User: The target is a YbjN domain-containing protein from Henriciella.

Target sequence: MKALYAMAAAACLPLAAQAGPVTPSDVEAVLEAYGAEIASSTGVGQDAHVINARLNDRSMYVRLDECDQFDECGIVVMFTAFEIDGDIDEETLLKTNRYNDSFPIGRAFVFPAEDGDGNLVGIDYVIDVSGESVIDGGDVQRFEQAVNTYVKHWVND

Starting minibinder: SDAEVKAIVAELRKYIDIKLLKKLLAELFVEVMKEPDPDKMKEKFKIVLKALNAMIKELEDNDNASDAEKKKLKELKNFKRLLIYLYKRSQ

In silico complex, binder last:
């Protein structure tokens, strides 16, 4: 069924991977075909778009960047973030570094609070779709697996 | 400033619909990102965050929150994380 969205434009033909930028609707379709529920989808400024989705009882976000006037975008970033209590300390930074050193998918990050409350930790996954690249269910699967690995790493390390 | 935060919170409280509330917050965030001076941008972002935190705290402090209010709280917390991510990645 994931290939169904690749096929939908032709009805009776597989939808070949389209060269060039993807749209918010393309990403929403891939997420829904994979099993995510779209919670919101909105433009941010003139050249970016953000989708909030739920997958397996967890919120995730997709930012589309380098979008033109037709909502065709060159970069897709999937991410999730968690608020942690207390200060960002050496243990937090080392744990984050160990994820990035040990696992090949996703980039773990730490965003210290400056004058707001809530330090954030999380993981993002960047997809360059400006060339002949496409986005499909495999990208969502890799992100989902990376998030699961990241959470297990955070709890067990 | 405290006066600016209170004005923003008062405006946000008019919105019962979480979709409209998120739209207003997104519009405020876009205005923050238009500021060319990074120090002034940071101050404007802090004002938006303080207002959002005040609304979150009000919902958290309601021991008799309905299911709809609990969902609104969860959506606002998720939206806060999103705005922080977008701000930090824009720097």
């Amino acid at each position: 069924m994931k290939a169904l969205y690749a096929m939908a434009a032709a009805a009776c033909l597989p939808l070949a991977a389209q060269a060039g930028p993807v749209t918010p609707s393309d990403v929403e379709a891939v997420l829904e075909a994979y099993g995510a529920e779209i919670a919101s989808s909105t433009g941010v400024g003139q050249d970016a778009h953000v989708i909030n989705a739920r997958l397996n009882d967890r919120s995730m976000y997709v930012r589309l960047d380098e979008c033109d006037q037709f909502d065709e975008c060159g970069i897709v970033v999937m991410f999730t973030a968690f608020e942690i209590d207390g200060d960002i300390d050496e243990e937090t930074l080392l744990k984050t570094n160990r994820y990035n050193d040990s696992f090949p998918i996703g980039r773990a990050f730490v965003f210290p609070a400056e004058d707001g409350d809530g330090n954030l930790v999380g993981i993002d996954y960047v997809i360059d779709v400006s060339g002949e690249s496409v986005i499909d269910g495999g990208d969502v699967q890799r992100f989902e697996q990376a998030v699961n690995t990241y959470v297990k790493h955070w709890v067990n390390d | 400033s405290d006066a600016e935060v209170k004005a923003i919170v008062a405006e946000l409280r008019k919105y019962i619909d979480i979709k409209l509330l998120k739209k207003l917050l997104a519009e405020l965030f876009v205005e923050v990102m238009k500021e060319p001076d990074p120090d002034k941008m940071k101050e404007k972002f802090k004002i938006v965050l303080k207002a959002l935190n005040a609304m979150i705290k009000e919902l958290e402090d309601n021991d008799n929150a309905s299911d709809a209010e609990k969902k609104k709280l969860k959506e606002l917390k998720n939206f806060k994380r999103l705005l922080i991510y977008l701000y930090k990645r824009s720097q």

Model: All structures and binding changes discussed here are computed predictions, not measurements.

User: For the first round, determine whether binding rises after K88E.

Model: No, predicted binding falls. K88, on binder helix 4, rests against target F111, hydrogen-bonds to the P112 backbone and pairs with E114. Glutamate cannot donate that bond and probably repels E114, though the variant has no reliable pose to inspect.

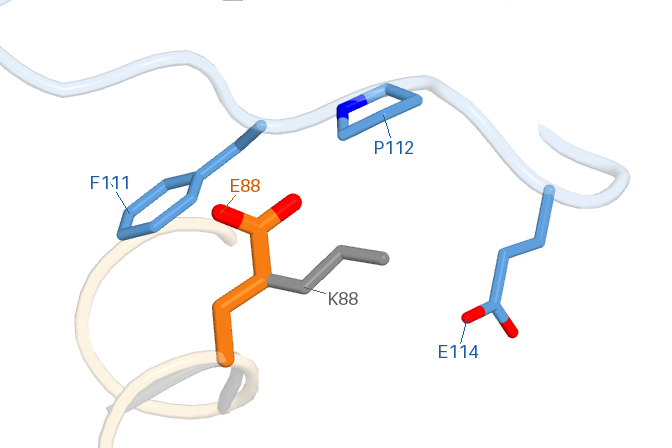
K88E near target F111, P112 and E114, with the old side chain gray, the new one orange and target residues blue. Each close-up shows one of several predicted models, with close polar atoms joined by dashes; the text counts only contacts that most of the models share.

User: Does K88F bind more tightly or more loosely than the incumbent?

Model: More loosely, by prediction, and its placement is uncertain. A ring that might stack on target F111 apparently cannot replace lysine's polar contacts.

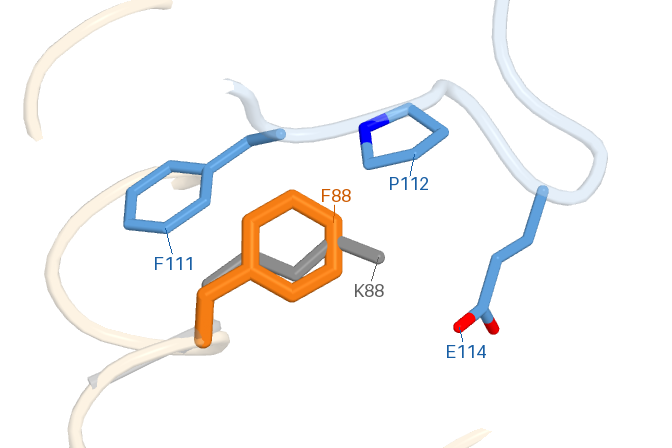
K88F beside target F111, P112 and E114.

User: Claim: R89F is a better binder than the incumbent. Agree or disagree?

Model: Disagree; it is predicted to bind worse, with no dependable pose. R89 on helix 4 touches target F111 and forms a salt bridge with D124. Losing that bridge seems to outweigh any relief from repulsion by target R107.

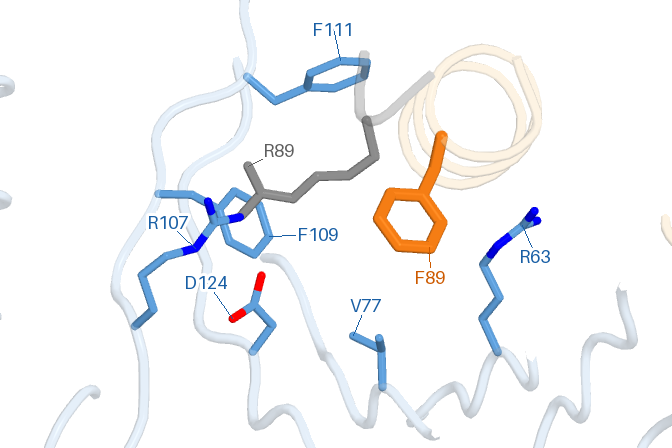
R89F among target R107, F111 and D124.

User: Does Y85N lose affinity for the target?

Model: Yes, predicted affinity is lost, and the docking becomes uncertain. Y85 on helix 4 nestles against target F79, F109 and F111 and hydrogen-bonds to D124. Asparagine is probably too small and polar for this aromatic patch.

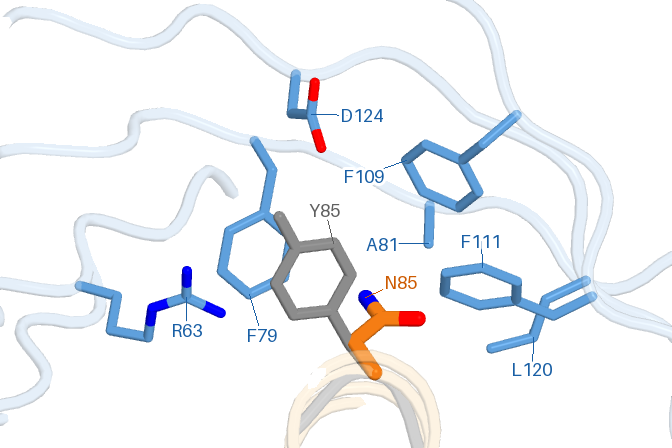
Y85N with target F79, F109, F111 and D124.

User: Before I order K88I, does it hurt binding?

Model: Yes, modelled binding suffers, again without a trustworthy pose. Acidic, aromatic and aliphatic replacements all fall short, suggesting that the target loop carrying P112 and E114 favors lysine's charged, hydrogen-bonding tip. The starting design remains the incumbent.

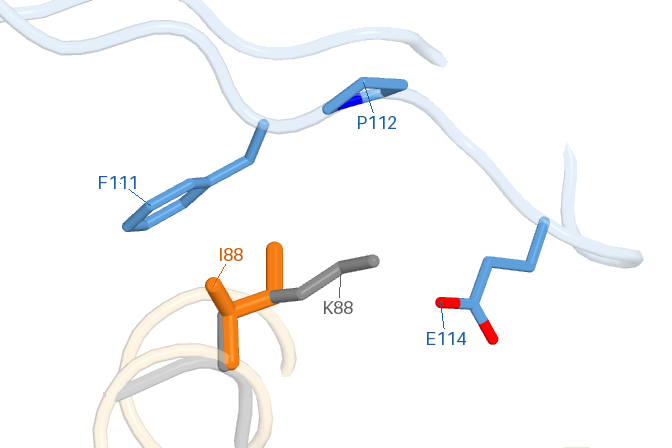
K88I near target F111, P112 and E114.

User: Determine whether binding rises after R81I.

Model: Yes, predicted binding rises sharply, making this the incumbent. Both side chains reach from helix 4 to target L120, and binder K46 gains contact with target E114. Isoleucine plausibly suits its greasy neighbor because it packs without burying a charge.

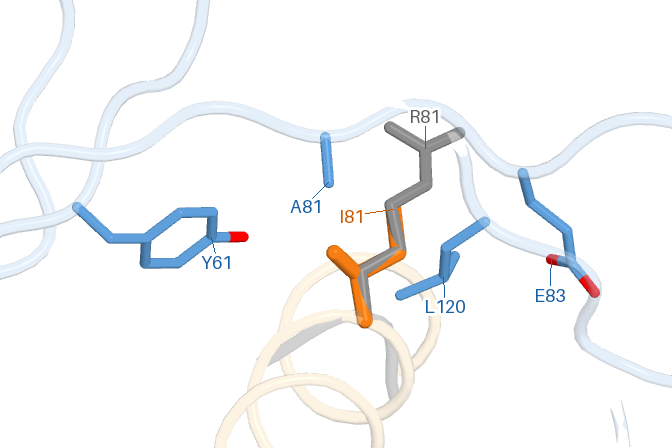
R81I with target Y61, A81, E83 and L120.

User: Is Y87R tighter or looser than the incumbent?

Model: Neither; it is expected to bind about as well and is not kept. Y87 on helix 4 has no consistent partner, whereas arginine forms salt bridges with target E114 and D117. Helix 2 contacts also shift, and the new bridges bring no net benefit.

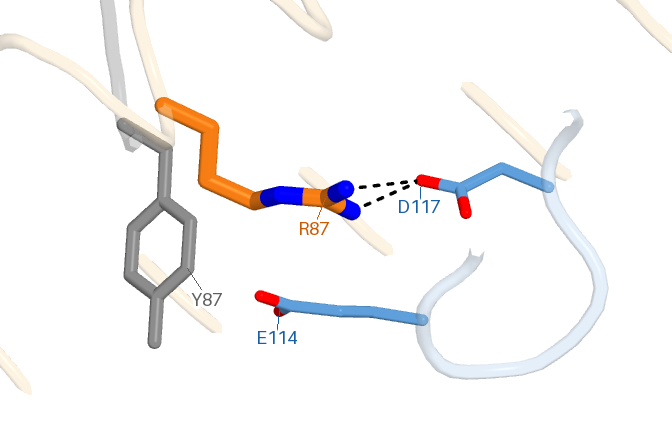
Y87R beside target E114 and D117.

User: Claim: I81V improves on the incumbent. Agree or disagree?

Model: Disagree; the prediction is about equal, so I81 stays. Valine retains target L120 and touches A81, while binder K88 loses its salt bridge. Either branched hydrophobic residue seems adequate here.

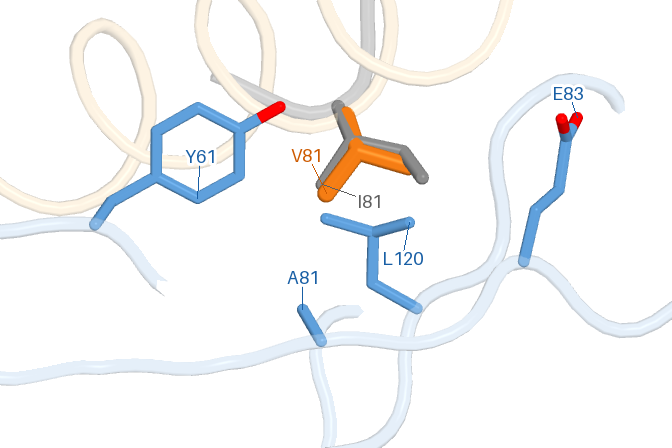
I81V near target A81 and L120.

User: Does I84W lose affinity?

Model: No, computed affinity is preserved. I84 on helix 4 lies against target G118 and L120; tryptophan meets E83, N119 and L120, while binder K88 loses its bond to target P112. The bulk is tolerated without benefit, so I84 stays.

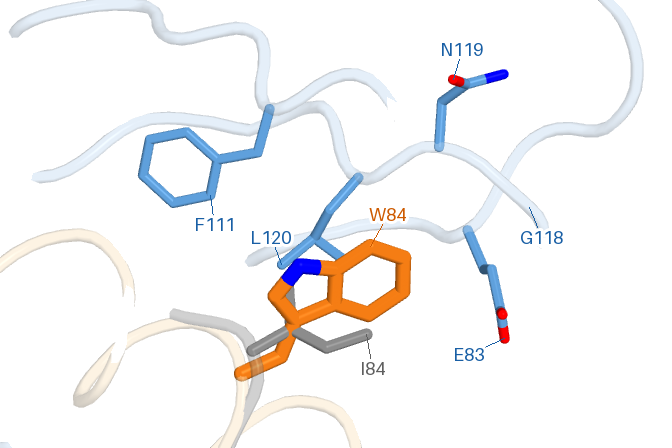
I84W among target E83, G118, N119 and L120.

User: Before I order F29L, does it hurt binding?

Model: No, it is predicted to help, and joins R81I in the incumbent. This helix 2 position touches target V44 before and after. Binder K34 now meets target G45, while binder V30 leaves V44 and G45, and binder K42 stops packing against E114. A smaller side chain may let the helix settle better, but the contacts give no clear explanation.

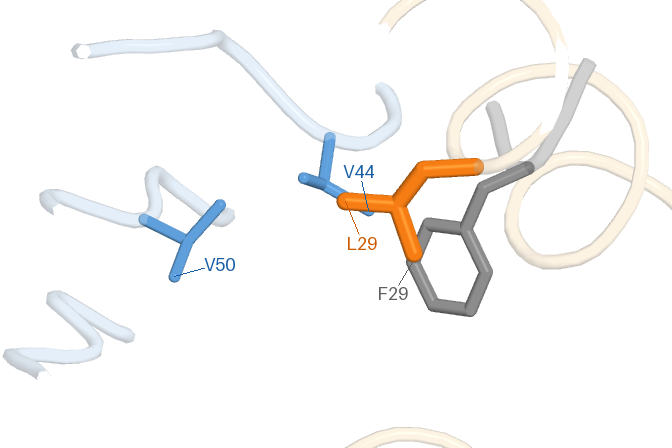
F29L beside target V44 and V50.

User: Determine whether binding rises after K34G.

Model: No, it stays flat in the prediction, and K34 is retained. Glycine at this helix 2 position only grazes target G45, suggesting that lysine's contact there contributes little.

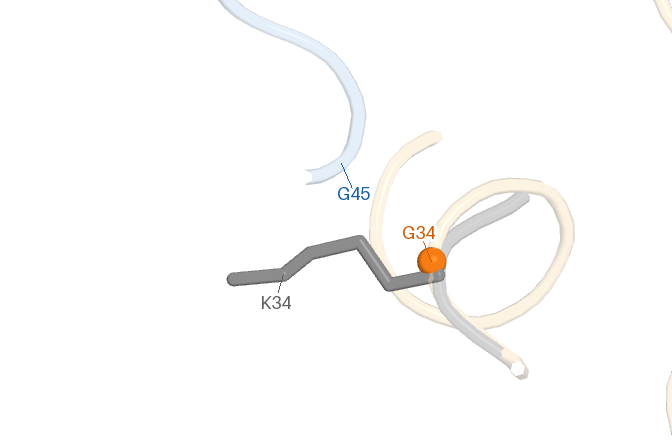
K34G next to target G45.

User: Does Y85W bind more tightly or more loosely than the incumbent?

Model: Far more loosely, as modelled. Tryptophan still meets target F79, F109 and F111 and reaches R63 and V77, but the hydrogen bond to D124 disappears, as does one from binder N78 to target Y61. Together with Y85N, this suggests that tyrosine's size and hydroxyl placement both matter.

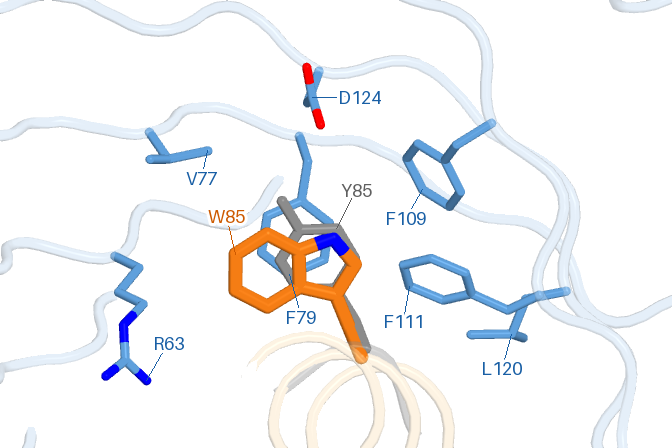
Y85W among target R63, V77, F79, F109, F111 and D124.

User: Claim: K42R is a better binder than the incumbent. Agree or disagree?

Model: Disagree; predicted binding is about equal, so K42 stays. Either positive side chain forms a salt bridge from helix 3 to target E114.

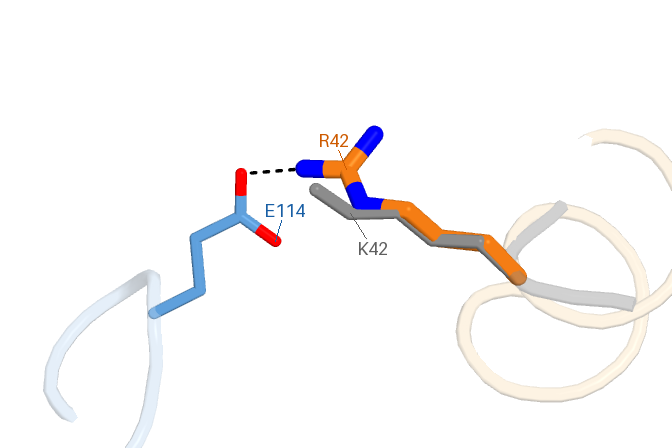
K42R beside target E114.

User: Does N78L lose affinity?

Model: No, modelled affinity holds, though the substitution is not carried forward. N78 on helix 4 hydrogen-bonds to target S59 and Y61. Leucine keeps only a backbone hydrogen bond with Y61, so the side-chain bonds appear dispensable.

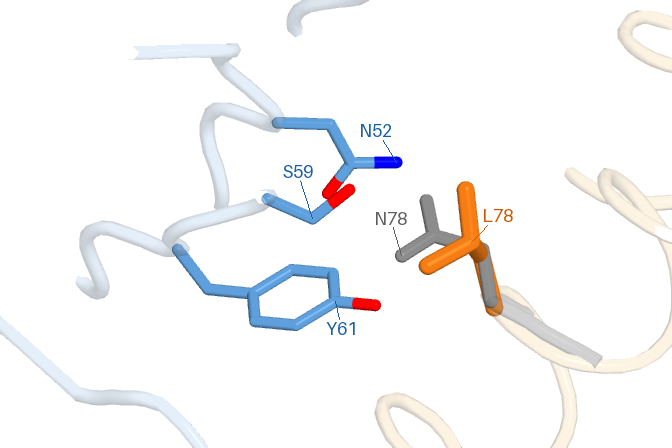
N78L near target N52, S59 and Y61.

User: Before I order K42D, does it hurt binding?

Model: Yes, binding is expected to suffer. The salt bridge to target E114 gives way to two neighboring negative charges, and binder N78 loses its backbone bond with target Y61. Since lysine and arginine both serve, charge reversal is the likely cause.

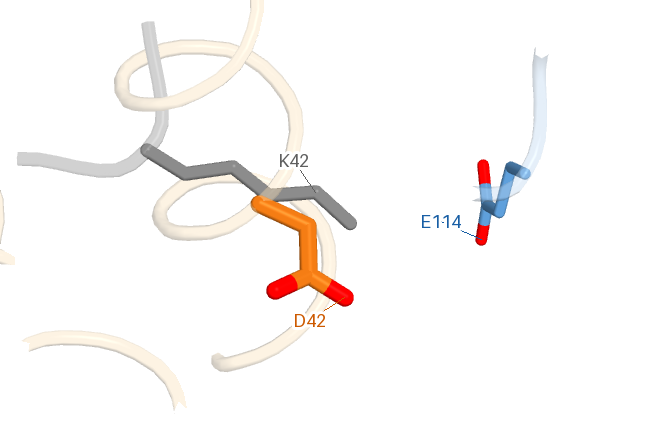
K42D next to target E114.

User: Determine whether binding rises after N78A.

Model: No, computed binding falls. Alanine touches target Y61 but makes none of asparagine's hydrogen bonds, even the backbone one that leucine preserves. Binder I81 also loses contact with target A81. A larger side chain may be needed to seat this stretch of helix.

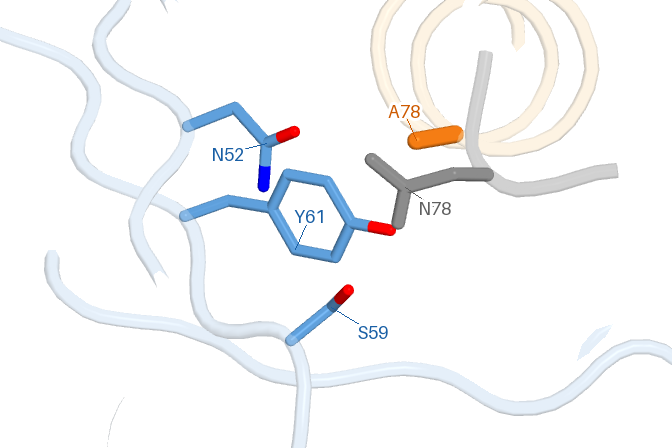
N78A with target N52, S59 and Y61.

User: Is K22H tighter or looser than the incumbent?

Model: Tighter, by prediction, so it becomes the incumbent. On helix 2, lysine's hydrogen bond to the target A39 backbone is replaced by histidine packing against that residue. Binder L82 gains target N52, and binder K74 no longer sits near the like-charged target R54, although binder N78 loses a bond to Y61. The benefit may come from this wider adjustment.

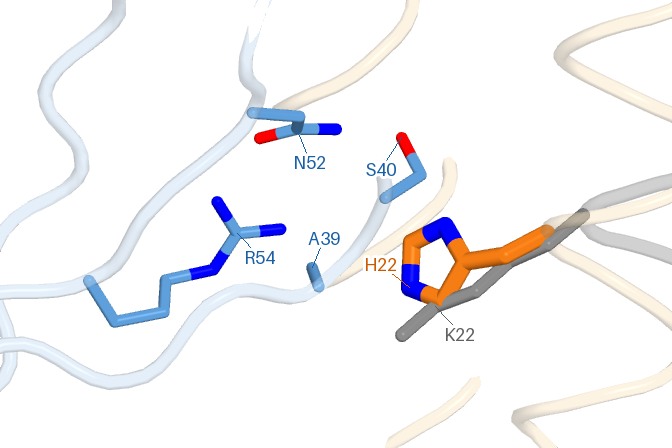
K22H with target A39, S40, N52 and R54.

User: Claim: K80R improves on the incumbent. Agree or disagree?

Model: Disagree; it is predicted to be about equal, so K80 stays. Lysine on helix 4 pairs with target E83 and D117, arginine only with E83. The D117 bridge may matter little, or binder I81's new contact with E83 may compensate.

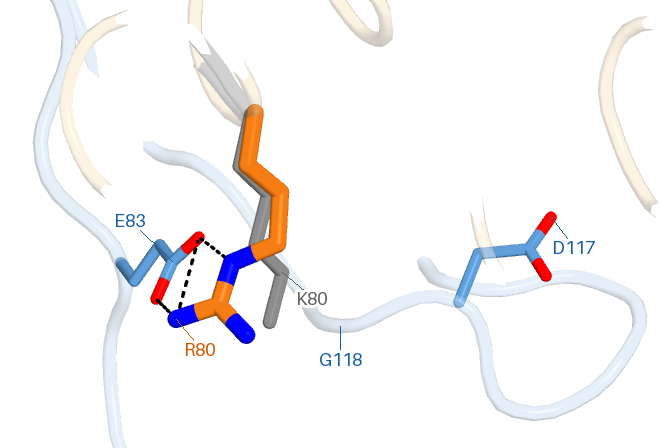
K80R near target E83, D117 and G118.

User: Which design ranks best overall, and what does this target want?

Model: The design carrying K22H, F29L and R81I ranks best, with a confidently modelled interface and far better predicted binding than the start.

Its sequence: SDAEVKAIVAELRKYIDIKLLHKLLAELLVEVMKEPDPDKMKEKFKIVLKALNAMIKELEDNDNASDAEKKKLKELKNFKILLIYLYKRSQ

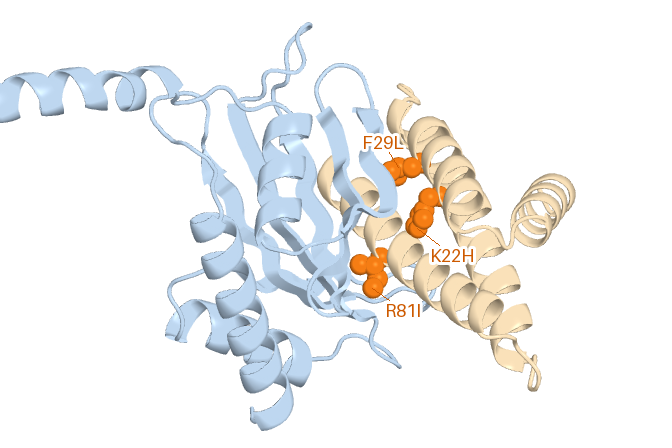
The final complex, with the target pale blue, the binder pale orange and side chains that differ from the start as orange spheres.

The predictions favor an interface carried by binder helix 4 lying across the target's strands. Position 81 gives the largest gain and suits isoleucine or valine against target L120. Position 85 favors tyrosine, which meets the aromatic patch and bonds to target D124. Binder L82, I84 and L86 add hydrophobic packing, though the two leucines are untested, and position 78 accepts asparagine or leucine.

Around that core, the predictions favor positive binder residues: K88 by the target's P112 loop, R89 by target D124, and lysine or arginine at 42 and 80. On helix 2, they prefer H22 against target A39 and L29 against target V44.

They disfavor arginine at 81, aspartate at 42, alanine at 78, asparagine or tryptophan at 85, and removing the positive side chain at 88 or 89. Extra salt bridges at 87 or bulk at 84 bring no predicted gain.